# Reshaping a nanobody against ribosomal protein bS20

The starting design is a nanobody (VHH) that sits against the helices of its target, the small ribosomal subunit protein bS20.

Target sequence: MAHHKSAIKRIKQNEKRNARNRHQKSTLKTYIKRVREAVESKDKEAAVAALQVAIPVIDKTATKGVIHKANASRSVSRLTKLVNTLG

Starting design: QLQLVETGGGLVKPGGSLRLSCVVSGFTIGDSDLAWVRQAPGKELEWVSSILARIGRTYYEDSVKGRFTISTDNAKNTLYLQMSSLKPEDTAVYYCARGSDGIDIDDDDYKHWGQGTQVTVSS

Modelled complex:
Amino acid sequence: MAHHKSAIKRIKQNEKRNARNRHQKSTLKTYIKRVREAVESKDKEAAVAALQVAIPVIDKTATKGVIHKANASRSVSRLTKLVNTLG
Amino acid sequence: QLQLVETGGGLVKPGGSLRLSCVVSGFTIGDSDLAWVRQAPGKELEWVSSILARIGRTYYEDSVKGRFTISTDNAKNTLYLQMSSLKPEDTAVYYCARGSDGIDIDDDDYKHWGQGTQVTVSS
């Protein structure tokens, strides 16, 4: 394995059939986009509300096997951090 | 300086239990996306479990769900993996890892890693 300190490593993840999952991934991207748009608008209340809706969608999408659970974990983490930038 | 140091690995019989620890420094553990990742001999890295301690969410790979528990102790800056009902298939080097601090939701890399601790499940 490459050097841990100097390498960016992507963890190999199992994806179920990409073609069958394309619609569900598109739906997921829509919910994620709504969080990002609310943050760009500096609207904390809208961003929090959008995040609360997005989190269960992300988790459910992972439970269905459409995305890997590691991706769901990191998506939820990054969106939460993004919303928190609004104070 | 960011550091993650794993301890608690060892040799254990099938069905046994083991608790791994990851002591961290240089960042706030409770605000971090932390994970356990393992590598069995001759295999690629496999994500095991993640914790988002700030919002109280945990995630598990299907093969370990119900047997492994991830947790943190913020006062000790320590991440844990409690492993039970261990199987030979759990034999691997276990790493703790920290997700990047970036806010780009398309970034799925872990940028900071410990050096790993060996877990061997064998008769």
């Amino acid at each position: 394995m490459a050097h841990h300190k100097s390498a960016i490593k992507r963890i190999k993840q199992n994806e179920k059939r990409n073609a069958r999952n394309r619609h569900q991934k598109s739906t997921l991207k829509t919910y994620i986009k709504r969080v990002r748009e609310a943050v760009e608008s500096k609207d904390k209340e809208a961003a929090v509300a959008a995040l609360q809706v997005a989190i269960p969608v992300i988790d459910k999408t992972a439970t269905k096997g459409v995305i890997h659970k590691a991706n769901a974990s990191r998506s939820v983490s990054r969106l939460t951090k993004l919303v928190n930038t609004l104070g | 300086q960011l550091q993650l140091v794993e301890t608690g690995g060892g040799l254990v019989k099938p069905g046994g239990s083991l608790r791994l620890s990851c002591v961290v420094s240089g960042f706030t553990i409770g605000d971090s996306d932390l994970a356990w990742v393992r590598q069995a001999p001759g295999k690629e890295l496999e994500w095991v479990s993640s914790i988002l301690a700030r919002i109280g969410r945990t995630y598990y790979e299907d093969s370990v769900k119900g047997r492994f528990t991830i947790s943190t102790d913020n006062a000790k800056n320590t991440l844990y993996l409690q492993m039970s009902s261990l199987k030979p298939e759990d034999t691997a080097v276990y790493y703790c890892a920290r997700g990047s601090d970036g806010i780009d939701i398309d970034d799925d890399d872990y940028k900071h890693w410990g050096q790993g601790t060996q877990v061997t499940v064998s008769s």

Residues are numbered sequentially along each chain, not by an antibody scheme. All structures and binding effects here are computed, and none has been tested experimentally.

In the binder's CDR2 loop, Leu52 rests on target Val76 and Ser77, while Arg57 forms a salt bridge and Tyr59 a hydrogen bond with target Asp59. Asp33 of CDR1 meets target Ser77, and CDR3 makes backbone hydrogen bonds with target Arg78. The framework also takes part, with Trp47 lying against target Ile11, His68, Lys69 and Ala70.

Each mutant makes swaps in the working design, the best binder so far.

## 1. R57W, Y59K and D109I

Q: Are R57W, Y59K and D109I likely to make the binder stickier?

A: No, likely less sticky, so they are dropped. They replace both binder side chains that bond with target Asp59, a plausible cost. The mutant has no reliable modelled placement, however, and no swap can be blamed individually.

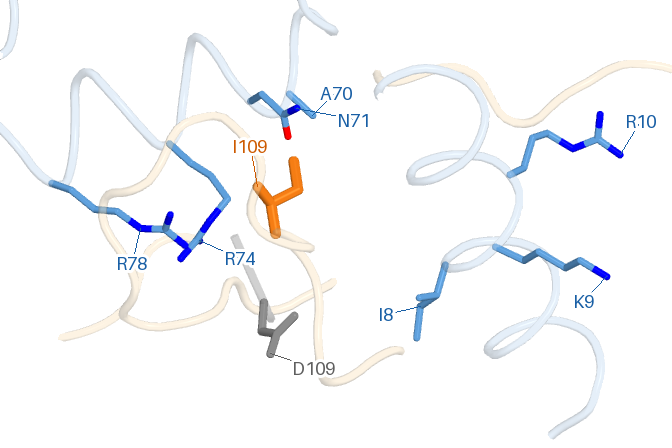
D109I, with the old side chain gray, the new one orange and target residues, including Ile8, Lys9, Arg10 and Arg74, blue. Only one of the repeated predictions is pictured each time, with dashes for its possible hydrogen bonds; a bond that most other predictions lack is treated as absent in the text.

## 2. R54T

Q: Is R54T deleterious to binding?

A: No, it is predicted to be neutral and is not kept. Binder Arg54 only grazes target Asn84, and threonine finds no lasting partner, so little seems to depend on this side chain.

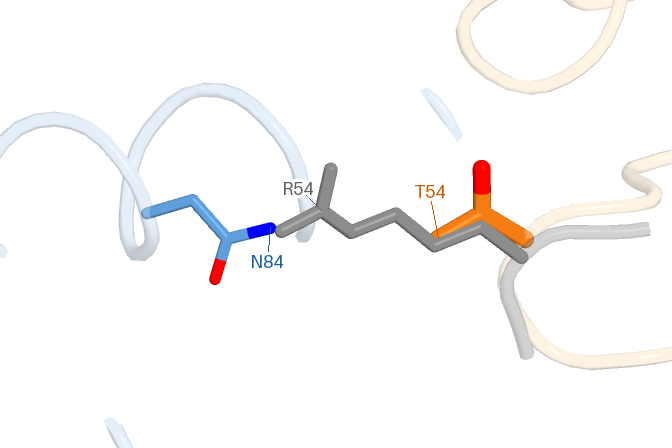
R54T beside target Asn84.

## 3. Y59F, S100A and D104N

Q: What do Y59F, S100A and D104N do to affinity?

A: They lower predicted affinity and are discarded. Phenylalanine lacks the hydroxyl that binder Tyr59 offers target Asp59. That may matter, but the CDR3 swaps near target Lys81 and Arg78 could contribute, and the new contacts are uncertain.

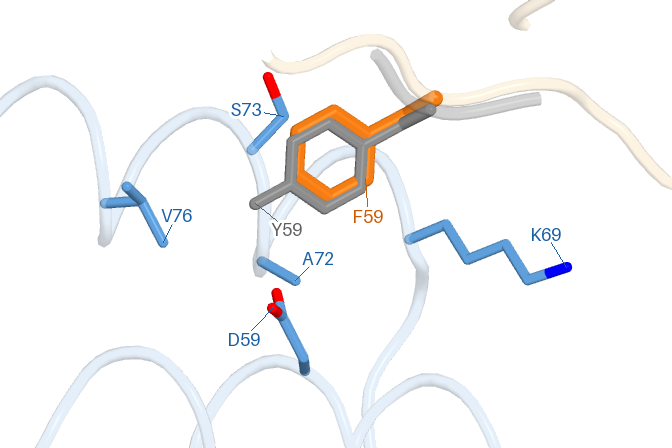
Y59F with target Asp59, Ala72 and Ser73.

## 4. L52D, R54I and I103V

Q: Are L52D, R54I and I103V likely to make the binder stickier?

A: No, likely less sticky, and the start remains the working design. L52D puts a charge where leucine covered target Val76, while I103V shortens a side chain touching target Leu82. Either could weaken hydrophobic contact, though no dependable pose emerges to check this.

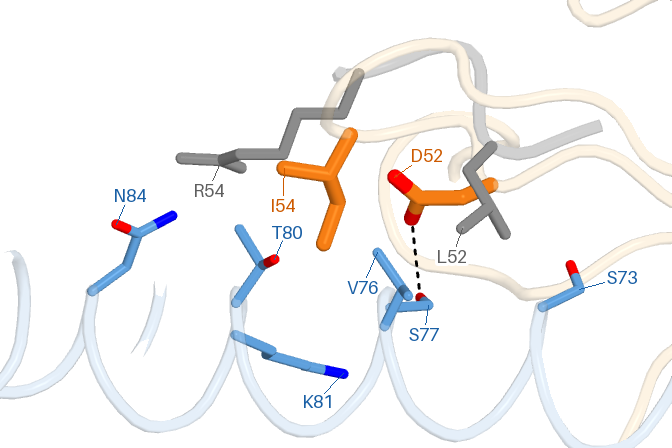
L52D and R54I near target Val76, Ser77 and Asn84.

## 5. D33Y, L52Y and D108E

Q: Are D33Y, L52Y and D108E deleterious to binding?

A: Yes, they are predicted to be deleterious and are dropped. Binder Asp33 and Leu52 both adjoin target Ser77, where two rings might be crowded, while binder Asp108 only skims target Arg74 and Arg78. How the mutant would sit is unresolved.

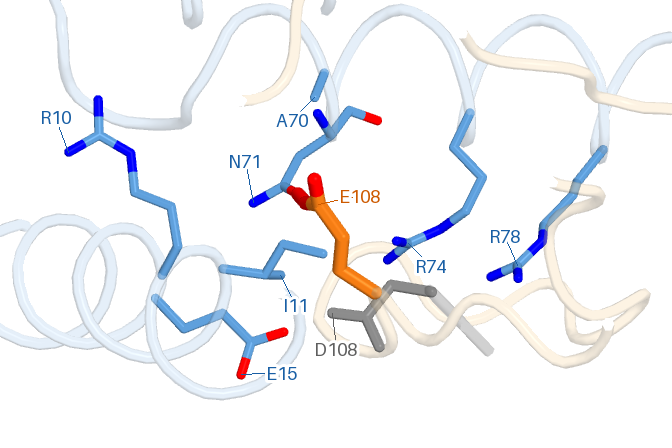
D108E with target residues including Arg74 and Arg78.

## 6. I105E

Q: What does I105E do to affinity?

A: It raises predicted affinity and joins the working design. Isoleucine lay against target Arg36 and made a backbone hydrogen bond with target Arg78. Glutamate only brushes target Ile32, Ser75 and Arg78, but binder Ser100 gains a backbone hydrogen bond with target Arg74. A negative charge plausibly suits this arginine-rich surface.

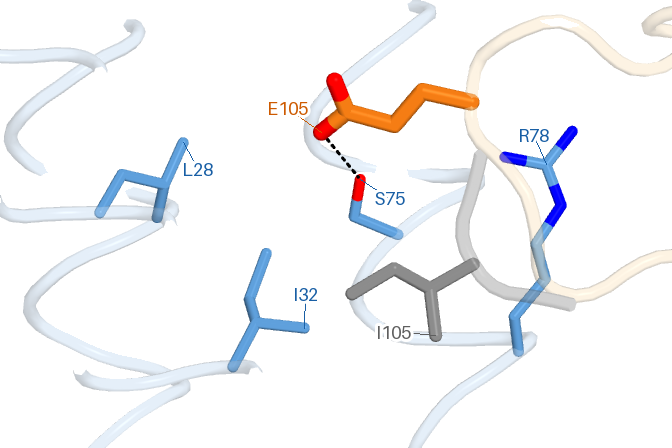
I105E near target Ile32, Ser75 and Arg78, with the old binder laid onto the new pose.

## 7. Y59I

Q: Is Y59I likely to make the binder stickier?

A: No, likely far less sticky, so tyrosine stays. It hydrogen-bonds to target Asp59 and leans on target Ser73. Isoleucine has neither its ring nor its hydroxyl, which may be why the mutant cannot be placed reliably.

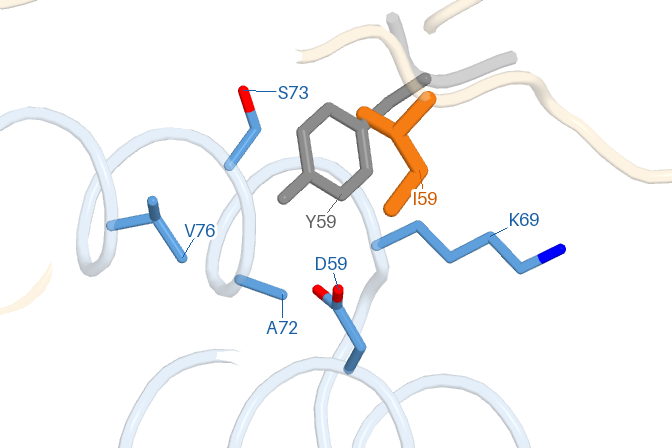
Y59I with target Asp59, Ala72 and Ser73.

## 8. G99Y

Q: Is G99Y deleterious to binding?

A: No, it is predicted to be strongly advantageous and is carried forward. Glycine scarcely reached target Arg74 and Lys81. Tyrosine hydrogen-bonds to target Ser73 and nestles against target Ser73, Arg74 and Ser77, apparently filling unused space.

The binder also shifts. Its Gly102 gains a backbone hydrogen bond with target Arg74, and its Ile103 meets target Lys81, while its Asp33 and Asp109 give up bonds with target Arg74.

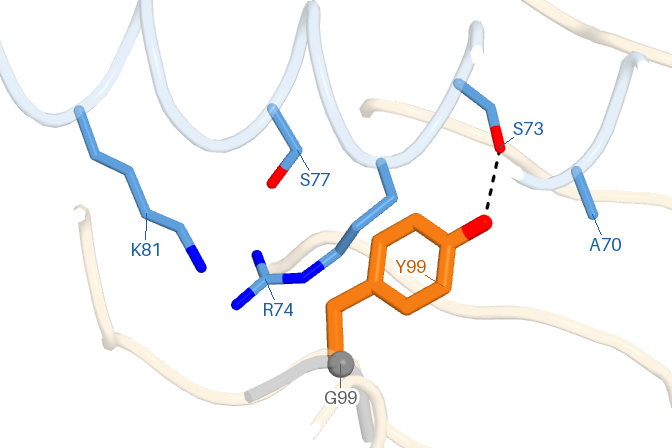
G99Y among target Ser73, Arg74, Ser77 and Lys81.

## 9. L52Q, I55S and D101W

Q: What do L52Q, I55S and D101W do to affinity?

A: They lower predicted affinity sharply and are discarded. Two hydrophobic binder side chains near target Val76 become polar, and binder Asp101's salt bridge with target Lys81 is removed. Each could hurt, but the swaps come together and the resulting pose is uncertain.

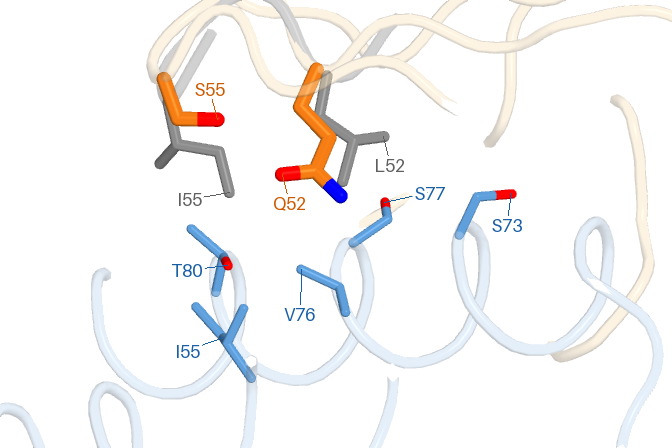
L52Q and I55S near target Ile55, Val76, Ser77 and Thr80, with the mutant laid onto the earlier pose.

## 10. I55V

Q: Is I55V likely to make the binder stickier?

A: No, likely unchanged, so isoleucine stays. It lightly touches target Ile55, Val76 and Thr80. Valine settles more firmly against target Ile55 and Thr80, yet that contact brings no clear gain.

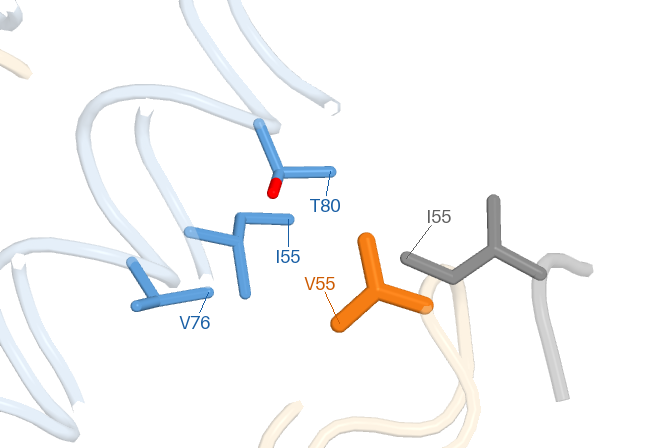
Binder I55V beside target Ile55, Val76 and Thr80.

## 11. R57L

Q: Is R57L deleterious to binding?

A: No, it is predicted to be neutral and is not adopted. Leucine gives up arginine's salt bridge with target Asp59 and most of its contact with target Ile55. The bridge appears dispensable, perhaps because pairing charges only just repays the cost of taking them out of water.

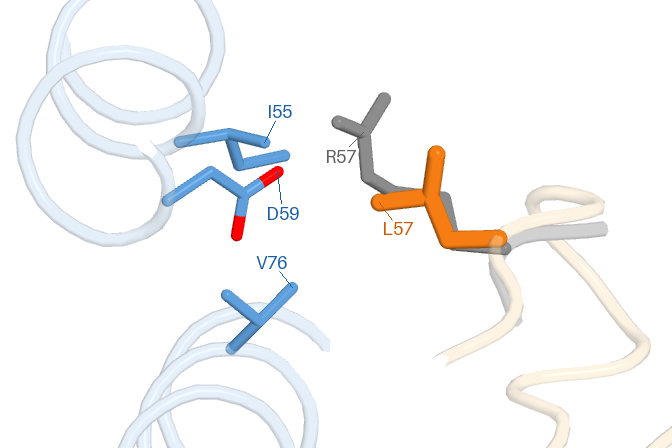
R57L with target Ile55, Asp59 and Val76.

## 12. R54G, D104Y and K111S

Q: What do R54G, D104Y and K111S do to affinity?

A: They raise predicted affinity, and all three are kept. The contacts do not explain why: binder Gly54 and Ser111 have no stable partner, and Tyr104, like the aspartate before it, only skims target Arg36 and Arg78. A lower net charge might suit this basic target, but no single swap can be credited.

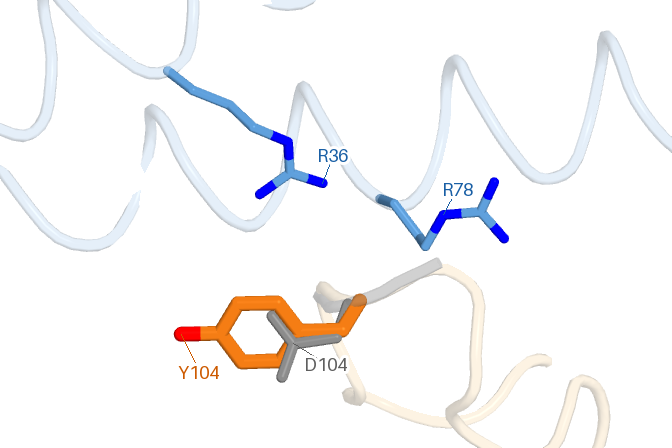
D104Y near target Arg36 and Arg78.

## 13. I103W

Q: Is I103W likely to make the binder stickier?

A: No, likely less sticky, so it is dropped. Tryptophan still touches target Leu82 and reaches target Thr85, but loses isoleucine's contact with target Lys81 and its backbone hydrogen bond with target Arg36. The bulky ring may unseat this part of the loop.

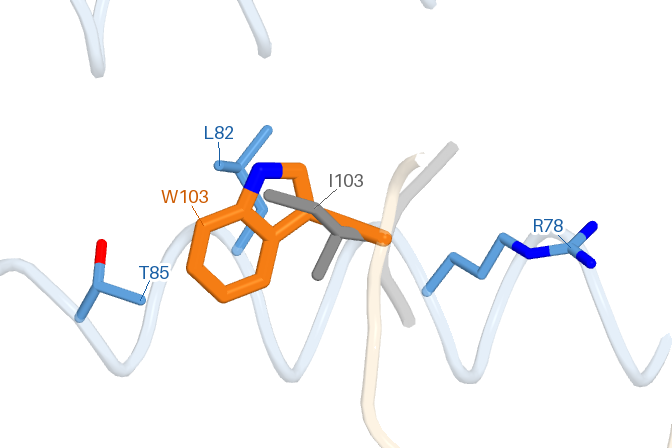
I103W near target Arg78, Leu82 and Thr85, with the old binder laid onto the new pose.

## 14. D33Y

Q: Is D33Y alone deleterious to binding?

A: Yes, it is predicted to be strongly deleterious, so aspartate stays. In the working design, Asp33 hydrogen-bonds to target Ser77 and forms a salt bridge with target Lys81. Tyrosine touches both but bonds with neither, suggesting that bulk cannot replace polar pairing here.

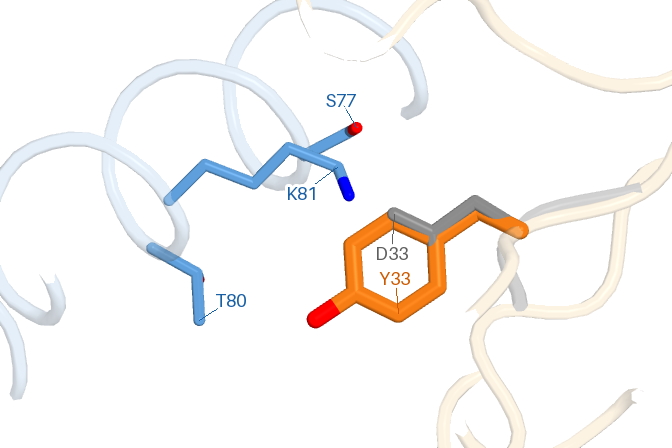
D33Y near target Ser77, Thr80 and Lys81, with the old binder laid onto the new pose.

## 15. Y99G

Q: What does Y99G do to affinity?

A: It lowers predicted affinity greatly, so tyrosine stays. Glycine loses the hydrogen bond to target Ser73 and the ring's contacts with target Arg74 and Ser77. The pose shifts, and binder Gly102, Ile103 and Asp108 lose backbone hydrogen bonds with the target, suggesting that Tyr99 also positions CDR3.

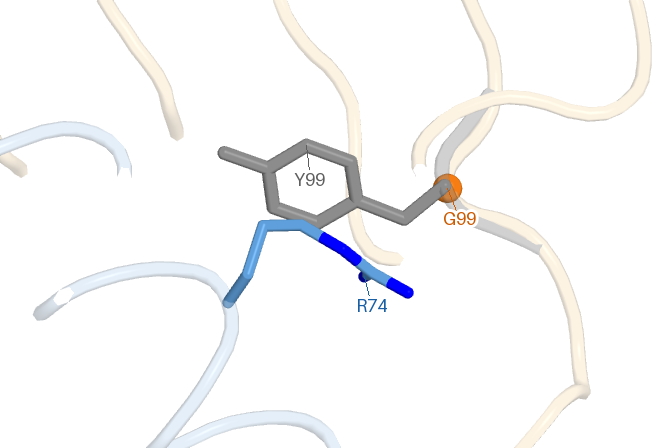
Y99G beside target Arg74, with the old binder laid onto the new pose.

## 16. S50N, S100E and D109Y

Q: Are S50N, S100E and D109Y likely to make the binder stickier?

A: No, likely far less sticky, and none is kept. Binder Ser100 and Asp109 hold target Arg74 by hydrogen bonding and a salt bridge, while binder Ser50 only grazes target Ser73. Disturbing the hold on that arginine is a plausible cause, though no trustworthy pose supports it.

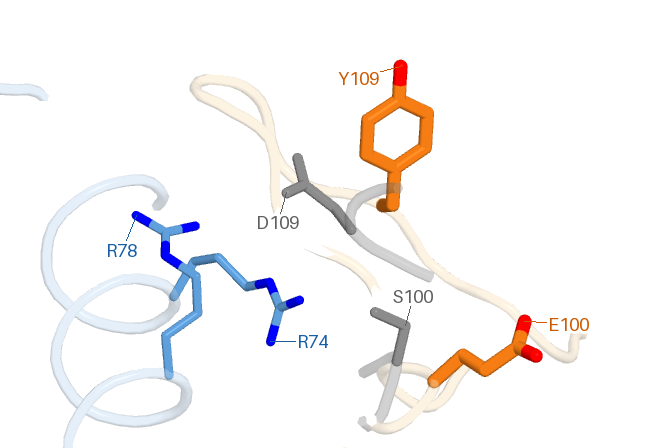
D109Y and S100E near target Arg74 and Arg78, with the mutant laid onto the earlier pose.

## 17. D101W

Q: Is D101W alone deleterious to binding?

A: Yes, it is predicted to be deleterious and is dropped. Tryptophan lies against target Lys81 but cannot replace aspartate's salt bridge, which probably explains part of the loss. Binder Ile103 also leaves that lysine, and binder Asp108 loses its backbone hydrogen bond with target Arg74.

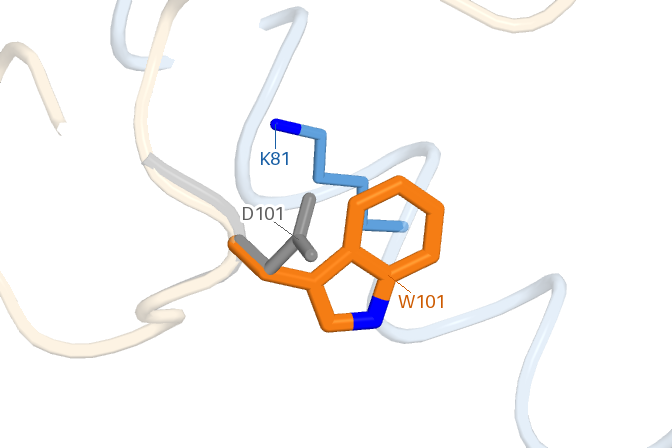
D101W beside target Lys81.

## 18. Y59F

Q: What does Y59F alone do to affinity?

A: It lowers predicted affinity sharply, so tyrosine stays. The hydrogen bond to target Asp59 disappears, and the binder sits differently, with the ring against target Ala70 and Ser73. Only the hydroxyl is removed, so it probably acts as an anchor, consistent with every other swap at this position.

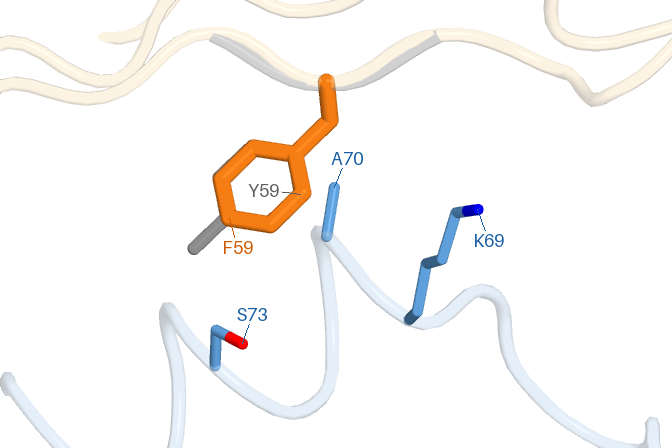
Y59F near target Lys69, Ala70 and Ser73, with the old binder laid onto the new pose.

## The final design and what bS20 wants

The best design is mutant 12, carrying R54G, G99Y, D104Y, I105E and K111S. It is predicted to bind far better than the start, and its interface is modelled with confidence.

Final design: QLQLVETGGGLVKPGGSLRLSCVVSGFTIGDSDLAWVRQAPGKELEWVSSILAGIGRTYYEDSVKGRFTISTDNAKNTLYLQMSSLKPEDTAVYYCARYSDGIYEDDDDYSHWGQGTQVTVSS

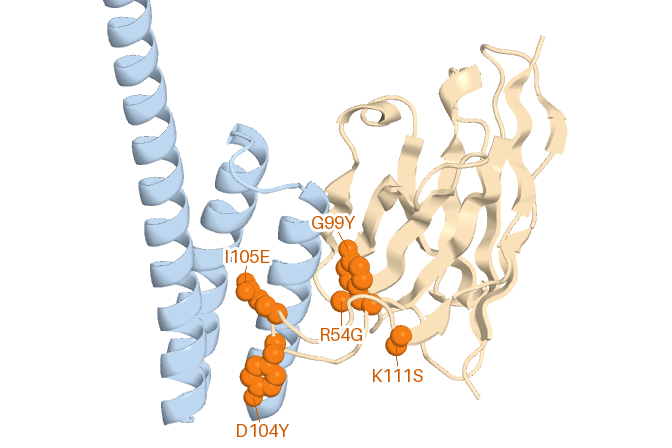
The whole final complex, with the target pale blue, the binder pale orange and side chains that differ from the start as orange spheres.

The predictions favor tyrosines at binder positions 59 and 99, with rings against the helical surface and hydrogen bonds to target Asp59 and Ser73, respectively. They also favor acids facing the target's basic residues: binder Asp33 and Asp101 at target Lys81, and binder Glu105 near target Arg78. At binder position 103, isoleucine suits target Lys81 and Leu82 better than tryptophan does.

Binder Leu52 covers target Val76, and binder Ser100 and Asp109 hold target Arg74. These look worth keeping, although they were changed only in combinations. Framework Trp47 and Asp62 engage the region around target Lys69 but were never varied. Binder positions 54, 55 and 57 tolerate the single swaps tried.

The predictions disfavor removing the hydroxyl at binder position 59, returning position 99 to glycine, or trading the aspartates that pair with target Lys81 for aromatic bulk.